Side-chain substitutions in a nanobody against an Oceanospirillaceae DUF4404 protein

The target is a DUF4404 domain-containing protein from Oceanospirillaceae, or possibly one domain of it: MPETAIKEQLQALHQALGEHPELDNETKQLMQQVAQDIENMEQGDASDIAAGLKEQVIHFDNDHPTLAAVVRQIIDTLGRIGV

The starting binder is a nanobody (VHH) of 124 residues: EVQLVESGGGVVQPGGSLRLSCAASGFTYIPESMYWYRQAAGIERELIASIRRSGSAYYVDSVKGRFTISRDNSENTMYLQMNSLRAEDTGLYYCTAYARSDSDGGGTRLRNYWGQGTLVTVSS

Predicted structure:
């Protein structure tokens, strides 16, 4: 179920952010804010949140592939939640 | 009202230069990230450059070294300096932003906003 998957994926995101202390503060704060937006999302928010994440993943794709993979899973799950 | 207004497009010869501007208004806070996309006829929009509030910038390989993105947070304006223009740079250039705005009910989360585009034509 997408709702169960998004909960697990947000846990993985928080873990990945903790495992990468070298990430710049701007990226960490932005990802934490997006995680909160996902937790509080209203009807119809999922596609906009996914679109923003697609643009943010380009900033850490090569240097932080584990974080990028977690974020891509979240993007896919949000696409299934959103219509 | 949220607005992203592009300007500076036009017709130039190969090897020429153009400077695009994007004026942003109506956001609760200055945008977290701003982007330039381009769309050639019959092709999907493609990201070409992005810039964060801090000034940290990203470029796709095809424009790296020729284009420079910048922003003036005090004027809430983003720029794209395009040098050494080629025919394949022809297209409609869109300004986009990842930002918050109270005016559209989005003040509680980040959203994507798009301008109308400015046309760049590189032809001999």

The site is almost entirely helical and rich in acidic residues. One stretch of the target runs from the loop residue D24 through E26, T27, L30, Q33, V34, Q36 and D37 to N40. Another runs from D45 and D48 past G52, E55 and Q56 to I58, H59 and F60. Numbering is sequential along each chain and follows no antibody scheme. All structures and binding outcomes here are predictions, with no measurements to support them.

In the starting model, the binder's CDR2 meets target D24, E26 and T27, as well as I58 and H59. CDR1 and framework Y37 lie against target L30, E55 and Q56, while CDR3 reaches Q33, D37, D45, D48 and G52. Each step changes the binder, starting from the best design so far, and is compared with that design.

The first step is G107Y, and predicted affinity rises. The CDR3 glycine has no lasting contact with the target. Tyrosine lies against target Q36, D37 and N40 and hydrogen-bonds to both the backbone and the side chain of D37, while binder R109 settles against target D48. The gain probably comes from covering unused helix surface with a ring that also carries a hydrogen-bonding group. Y107 is carried forward.

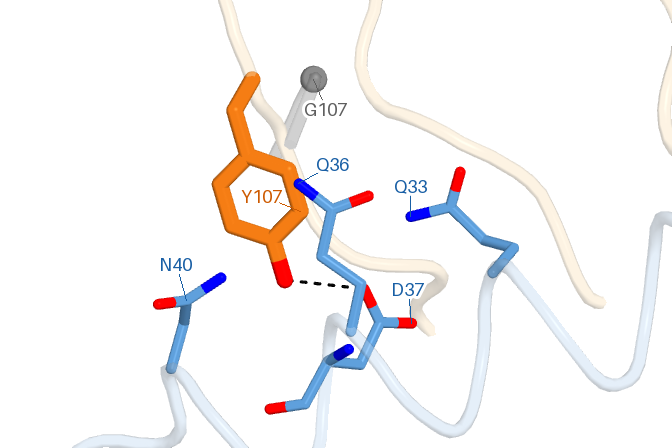
G107Y beside target Q33, Q36, D37 and N40, with the old binder laid onto the new pose, the old residue gray, the new one orange and target residues blue. In every panel, a dashed line is a polar contact in that particular model; some don't hold up in repeat predictions, and the text doesn't count them.

With S33I, the modelled interaction gets much weaker. The CDR1 serine hydrogen-bonds to target Q56, whereas isoleucine only grazes L30 and Q56. Binder S50 also loses its hydrogen bond to target H59, and binder R109 its packing against D48 and I49. A branched hydrocarbon cannot replace the hydroxyl, and its bulk may disturb how the binder sits. Serine stays.

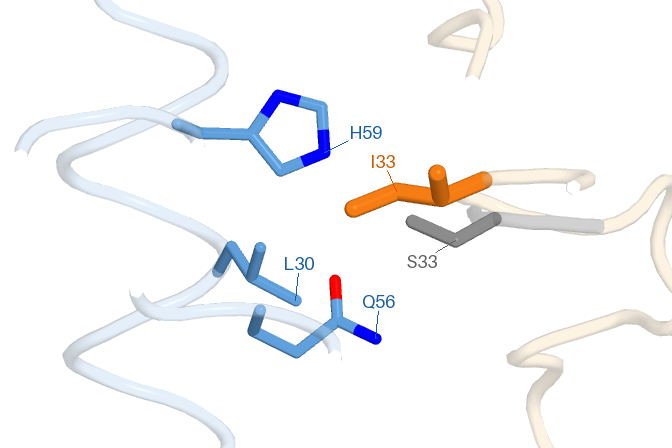
S33I with target L30, Q56 and H59.

Predicted affinity falls with L110H. The backbone of this CDR3 leucine hydrogen-bonds to target D37. Histidine keeps that bond, rests against target Q33 and adds hydrogen bonds to Q33 and D37, but binder R52 loses its bond to target Q56. The local contacts alone do not explain the decline. One possibility is that a polar ring is less suited than leucine to a position near the target's nonpolar L30 and V34. Leucine is retained.

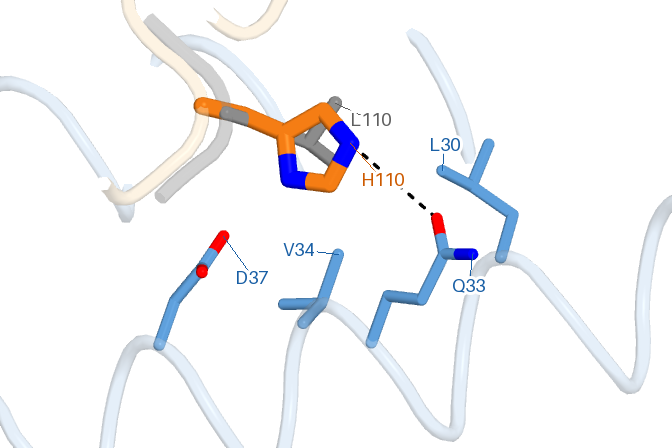
L110H with target L30, Q33, V34 and D37.

Next comes N112K, which weakens the modelled interaction. The CDR3 asparagine hydrogen-bonds to the backbone and side chain of target D48. The longer lysine leaves that residue and forms a salt bridge with target E55. Even on an acidic surface, a flexible ion pair appears to be a poor trade for a short amide with well-placed hydrogen bonds. The substitution is dropped.

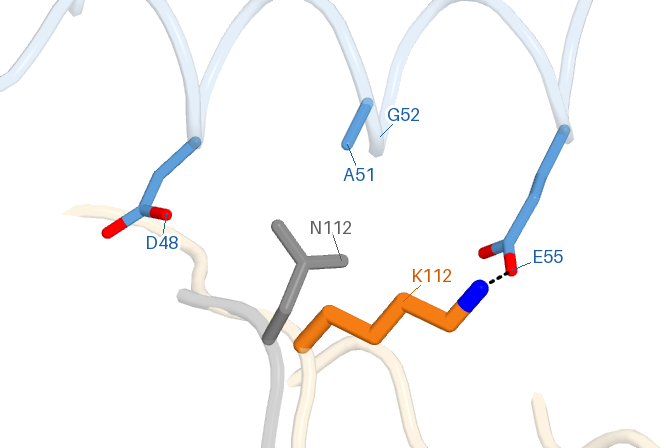
N112K with target D48, A51, G52 and E55.

R111D lowers predicted affinity sharply. This CDR3 arginine only brushes target D48, and aspartate makes no steady contact, yet the binder adopts a different pose. Direct contacts say little about a loss this large. Reversing a charge near the acidic surface may repel the loop or change its shape. Arginine remains.

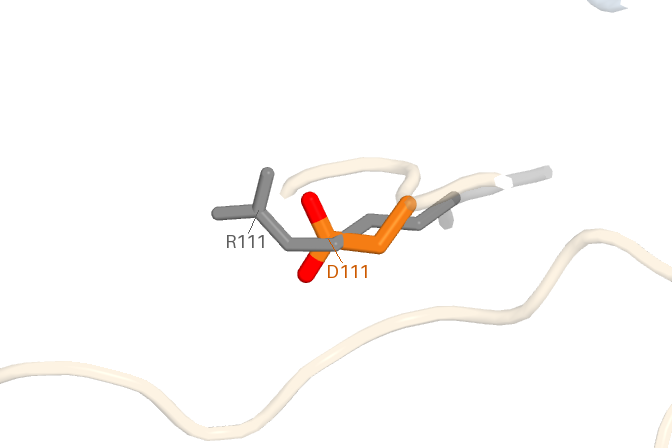
R111D with the old binder laid onto the new pose and no target residue near enough to be drawn.

With Y35L, the modelled interaction gets stronger. The CDR1 tyrosine rests against target E55 and hydrogen-bonds to Q56, and leucine keeps only the E55 contact. Elsewhere, binder Y107 gains a hydrogen bond to the backbone of target Q36. A smaller side chain may let the surfaces fit together better, enough to outweigh the lost bond. L35 joins Y107 in the best design so far.

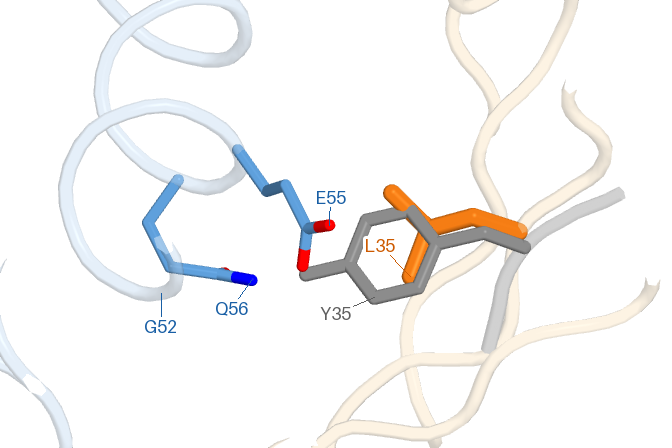
Y35L with target G52, E55 and Q56.

Y98Q leaves predicted affinity about the same. The CDR3 tyrosine lies over target G52 and Q56. Glutamine still touches G52 and hydrogen-bonds to its backbone, as well as to target E55 and Q56. These polar contacts seem to compensate for the ring without surpassing it, perhaps because each group must give up water to form them. Tyrosine is kept.

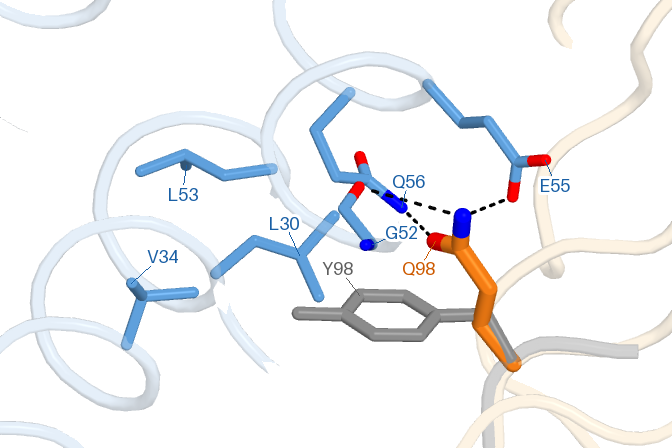
Y98Q with target L30, V34, G52, L53, E55 and Q56.

The next step combines L35D/Y58H/R100K, and predicted affinity rises. Aspartate at 35 touches target E55 as leucine does, although this brings like charges close together. In CDR2, histidine at 58 keeps tyrosine's contact with target I58 and adds packing and a hydrogen bond with target H59. In CDR3, lysine at 100 only skims target Q33, as arginine does.

Other binder residues adjust too: S50 comes against target H59, R52 reaches L30, and the backbone of T108 bonds to Q33, while R109 loses contact with I49. This step cannot assign the gain to any single substitution, and it gives no reason to think the like-charge pairing is itself helpful. All three are carried forward.

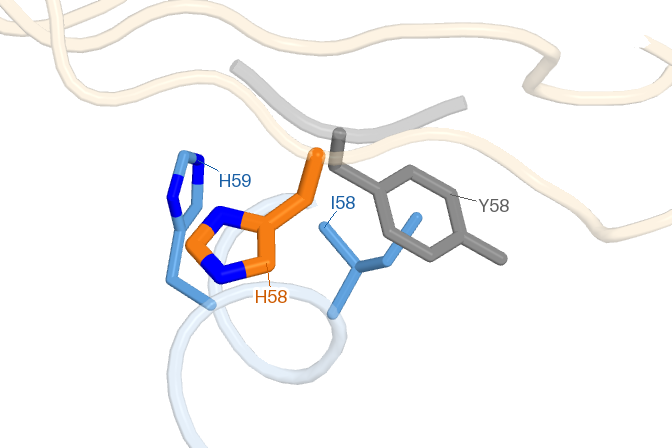
Y58H with target I58 and H59.

R52K/L110R/N112D makes the modelled interaction much weaker, and the binder can no longer be placed reliably. In the best design so far, binder R52 forms salt bridges with target D24 and E26, hydrogen-bonds to T27 and Q56, and lies against L30 and H59. Binder L110 touches target L30 and Q33, and binder N112 bonds to D48. Lysine lacks arginine's broad hydrogen-bonding head, arginine at 110 puts charge in place of a nonpolar contact, and aspartate at 112 would face another acid. Any of these could contribute, and none is adopted.

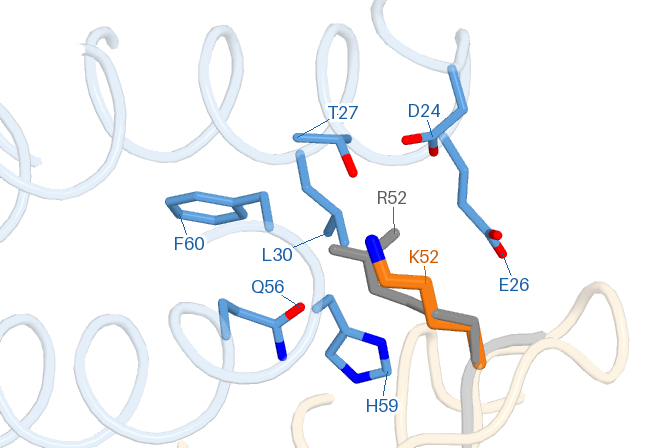
R52K with the variant laid onto the earlier design's pose, among target D24, E26, T27, L30, Q56, H59 and F60.

Predicted affinity falls steeply with E32Y/Y98W/N112H. Tyrosine at 32 in CDR1 removes a negative charge near target E26 and touches both E26 and L30. Tryptophan at 98 extends beyond target G52 and Q56 to L30, V34 and L53. Histidine at 112 has a backbone hydrogen bond to target D48, but its side chain turns to A51 and E55.

Meanwhile binder R52 loses its salt bridges to target D24 and E26, and binder L110 comes away from L30. The larger rings may together make their new contacts at the expense of more valuable ones, though their separate effects are unknown. The best design so far is unchanged.

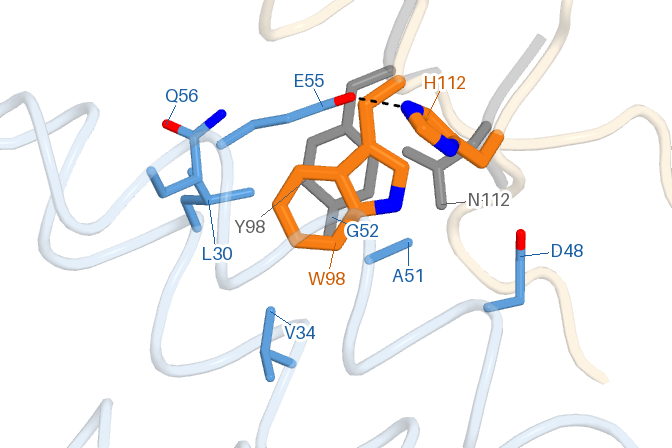
Y98W and N112H with target L30, V34, D48, A51, G52, E55 and Q56.

With H58M, predicted affinity holds roughly steady. Methionine lies against target I58 and H59 as histidine does, but makes no hydrogen bond to H59. That suggests the bond is dispensable when another side chain covers the same patch. Histidine stays.

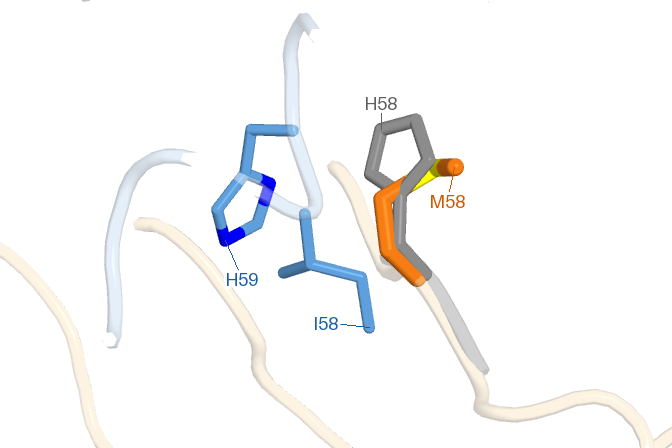
H58M with target I58 and H59.

L110K greatly weakens the modelled interaction. Lysine hydrogen-bonds to target Q33, but gives up leucine's packing against L30 and Q33 and the backbone bond to D37. Binder Y107 also loses its bonds to the backbone of target Q36 and D37, and binder Y98 its contact with Q56. Taken with the histidine result, this suggests that a nonpolar side chain at 110 helps seat CDR3 as a whole. Leucine is kept.

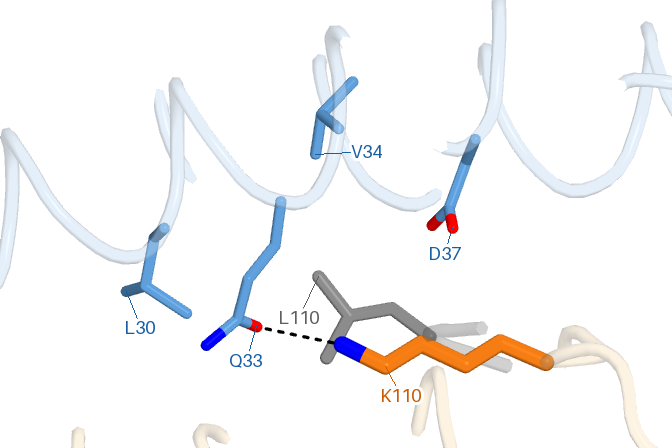
L110K with target L30, Q33, V34 and D37.

R109L lowers predicted affinity. Leucine preserves arginine's packing against target D37 and D45 and adds I49, but cannot form the salt bridges to D45 and D48. Binder R111 picks up a salt bridge with D48, while binder Y107, T108 and N112 lose hydrogen bonds to the Q36 backbone, Q33 and the D48 backbone respectively. This acidic patch appears to need the charge at 109, and a neighbouring arginine does not fully make up for it. R109 remains.

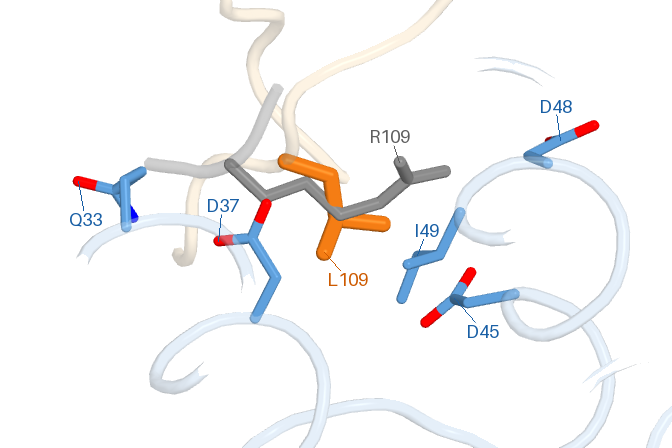
R109L with target Q33, D37, D45, D48 and I49.

The modelled interaction is essentially unchanged by I51Q. Both residues make only glancing contact with target H59 from this CDR2 position, and a new contact between binder L47 and target E55 brings no clear benefit. The side chain seems to contribute little to the interface, and isoleucine is retained.

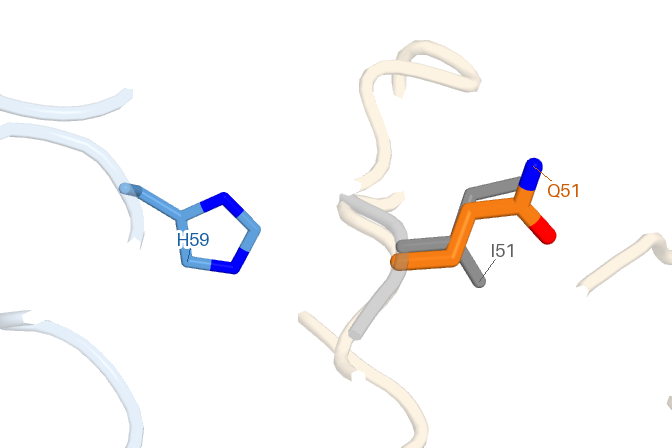
I51Q with target H59.

D35Y restores the starting residue at that position, and predicted affinity falls sharply. Tyrosine keeps the contact with target E55, removes the like-charge pairing and regains the hydrogen bond to Q56, while binder Y107 adds a bond to target Q33. However, binder S50 loses its packing against H59, R52 its salt bridge to E26, and L110 its contact with L30. As with Y35L, the smaller residue fares better, which suggests that the ring spoils the fit elsewhere despite its attractive local contacts. Aspartate stays.

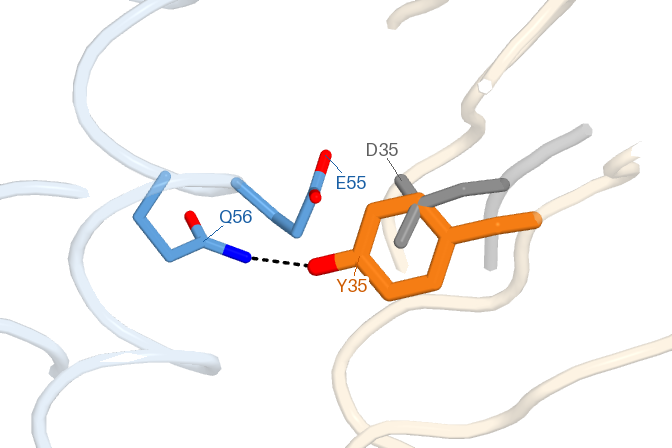
D35Y with target E55 and Q56.

With D35Y/H58Y/Y98F, the modelled interaction gets far weaker. Tyrosine at 35 again bonds to target Q56, and tyrosine at 58 touches I58 but not H59. Phenylalanine at 98 adds target L30 and V34 to its contacts with G52 and Q56, and binder K100 comes against Q33. Binder L47 and S50 lose their packing with target I58 and H59 respectively, and binder R52 again loses its salt bridge to E26. Since D35Y alone causes a large loss, it could account for this one, leaving the effect of Y98F unresolved. The combination is set aside.

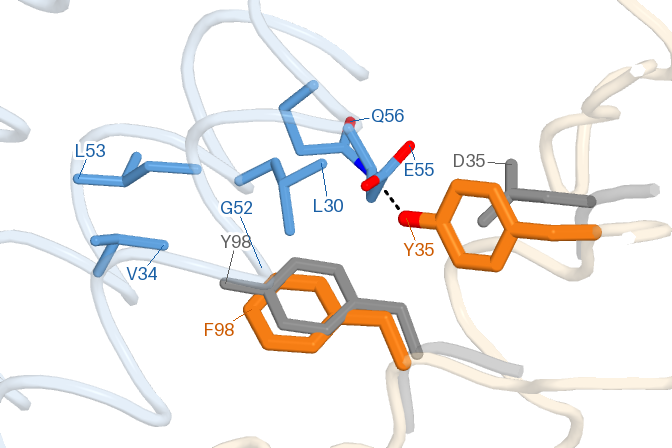
Y98F and D35Y with target L30, V34, G52, L53, E55 and Q56.

H58Y on its own leaves predicted affinity about level. Tyrosine keeps the contact with target I58 but loses histidine's packing and hydrogen bond with H59, and binder S50 no longer rests against H59. Histidine, methionine and tyrosine thus perform similarly, and all cover I58. The earlier gain from L35D/Y58H/R100K therefore probably owes little to position 58, although L35D and R100K are not separated. Histidine is kept.

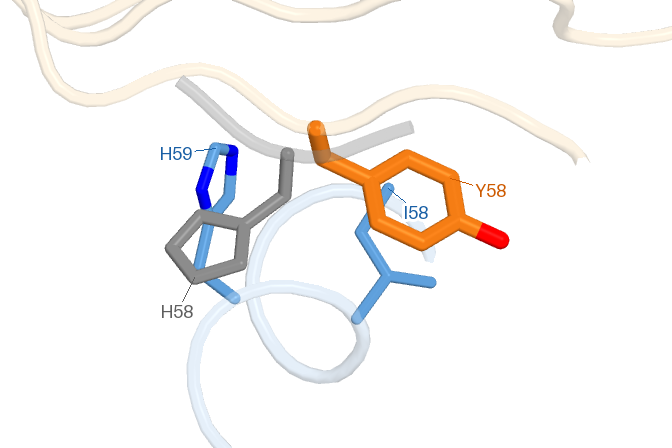
H58Y with target I58 and H59.

R52Y/Y98A/N112L brings a large fall in predicted affinity and yields no dependable model of the complex. Tyrosine cannot reproduce the salt bridges from binder R52 to target D24 and E26. Alanine removes the ring that covers target G52 and Q56, and leucine has no amide to bond with D48. The loss plausibly reflects damage to several parts of the interface at once, but cannot be divided among them. None is carried forward.

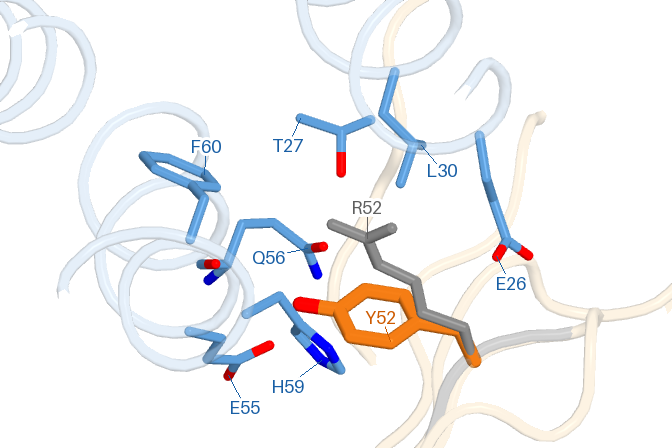
R52Y with the variant laid onto the earlier design's pose, among target E26, T27, L30, E55, Q56, H59 and F60.

With D35Y/H58Y/N112Q, the modelled interaction is much weaker and the binder's placement is uncertain. The new contacts therefore cannot be compared with the old ones at target E55, I58, H59 and D48. D35Y is already costly alone, whereas H58Y is about neutral. Glutamine's extra methylene may also carry the amide out of position for D48, but this step does not isolate that effect. The variant is dropped.

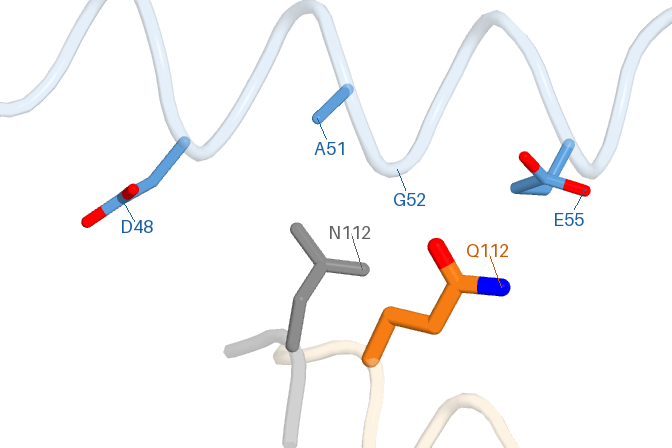
N112Q with target D48, A51, G52 and E55.

The best design overall is the one produced by the L35D/Y58H/R100K step, which differs from the start by Y35D/Y58H/R100K/G107Y. Its predicted affinity is far higher than that of the start, and its interface is modelled with confidence.

Its sequence is: EVQLVESGGGVVQPGGSLRLSCAASGFTYIPESMDWYRQAAGIERELIASIRRSGSAHYVDSVKGRFTISRDNSENTMYLQMNSLRAEDTGLYYCTAYAKSDSDGGYTRLRNYWGQGTLVTVSS

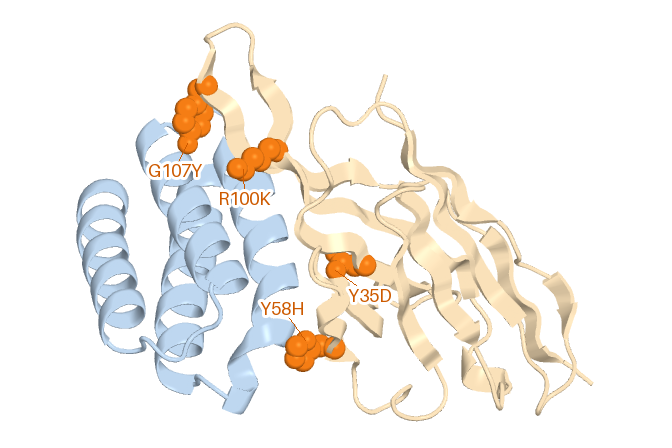
The whole final complex, with the target pale blue, the binder pale orange and the side chains of Y35D/Y58H/R100K/G107Y as orange spheres.

The predictions favor a binder that meets each acidic end of the site with an arginine: R52 at target D24 and E26, and R109 at target D45 and D48. A single substitution supports R109, while the case for R52 rests on its contacts and on combined changes. In CDR3, they favor tyrosine at 107 against target Q36, D37 and N40, nonpolar leucine at 110 against L30 and Q33, and the short amide of N112 at D48. In CDR1, they favor a small hydrogen-bonding serine at 33 for target Q56 and something smaller than tyrosine at 35. Binder Y37, S50, R53 and S54 supply further modelled hydrogen bonds but are untested. There is more freedom at binder positions 51 and 58, and position 98 accepts glutamine as well as tyrosine.

The predictions disfavor isoleucine at 33, tyrosine at 35, polar or charged replacements at 110, and an acid at 111. They also argue against adding positive charge merely because the target is acidic, since lysine lowers predicted affinity at both 110 and 112. A substitution is best judged across the whole modelled interface, because new local contacts often come with the loss of others around binder R52 and CDR3.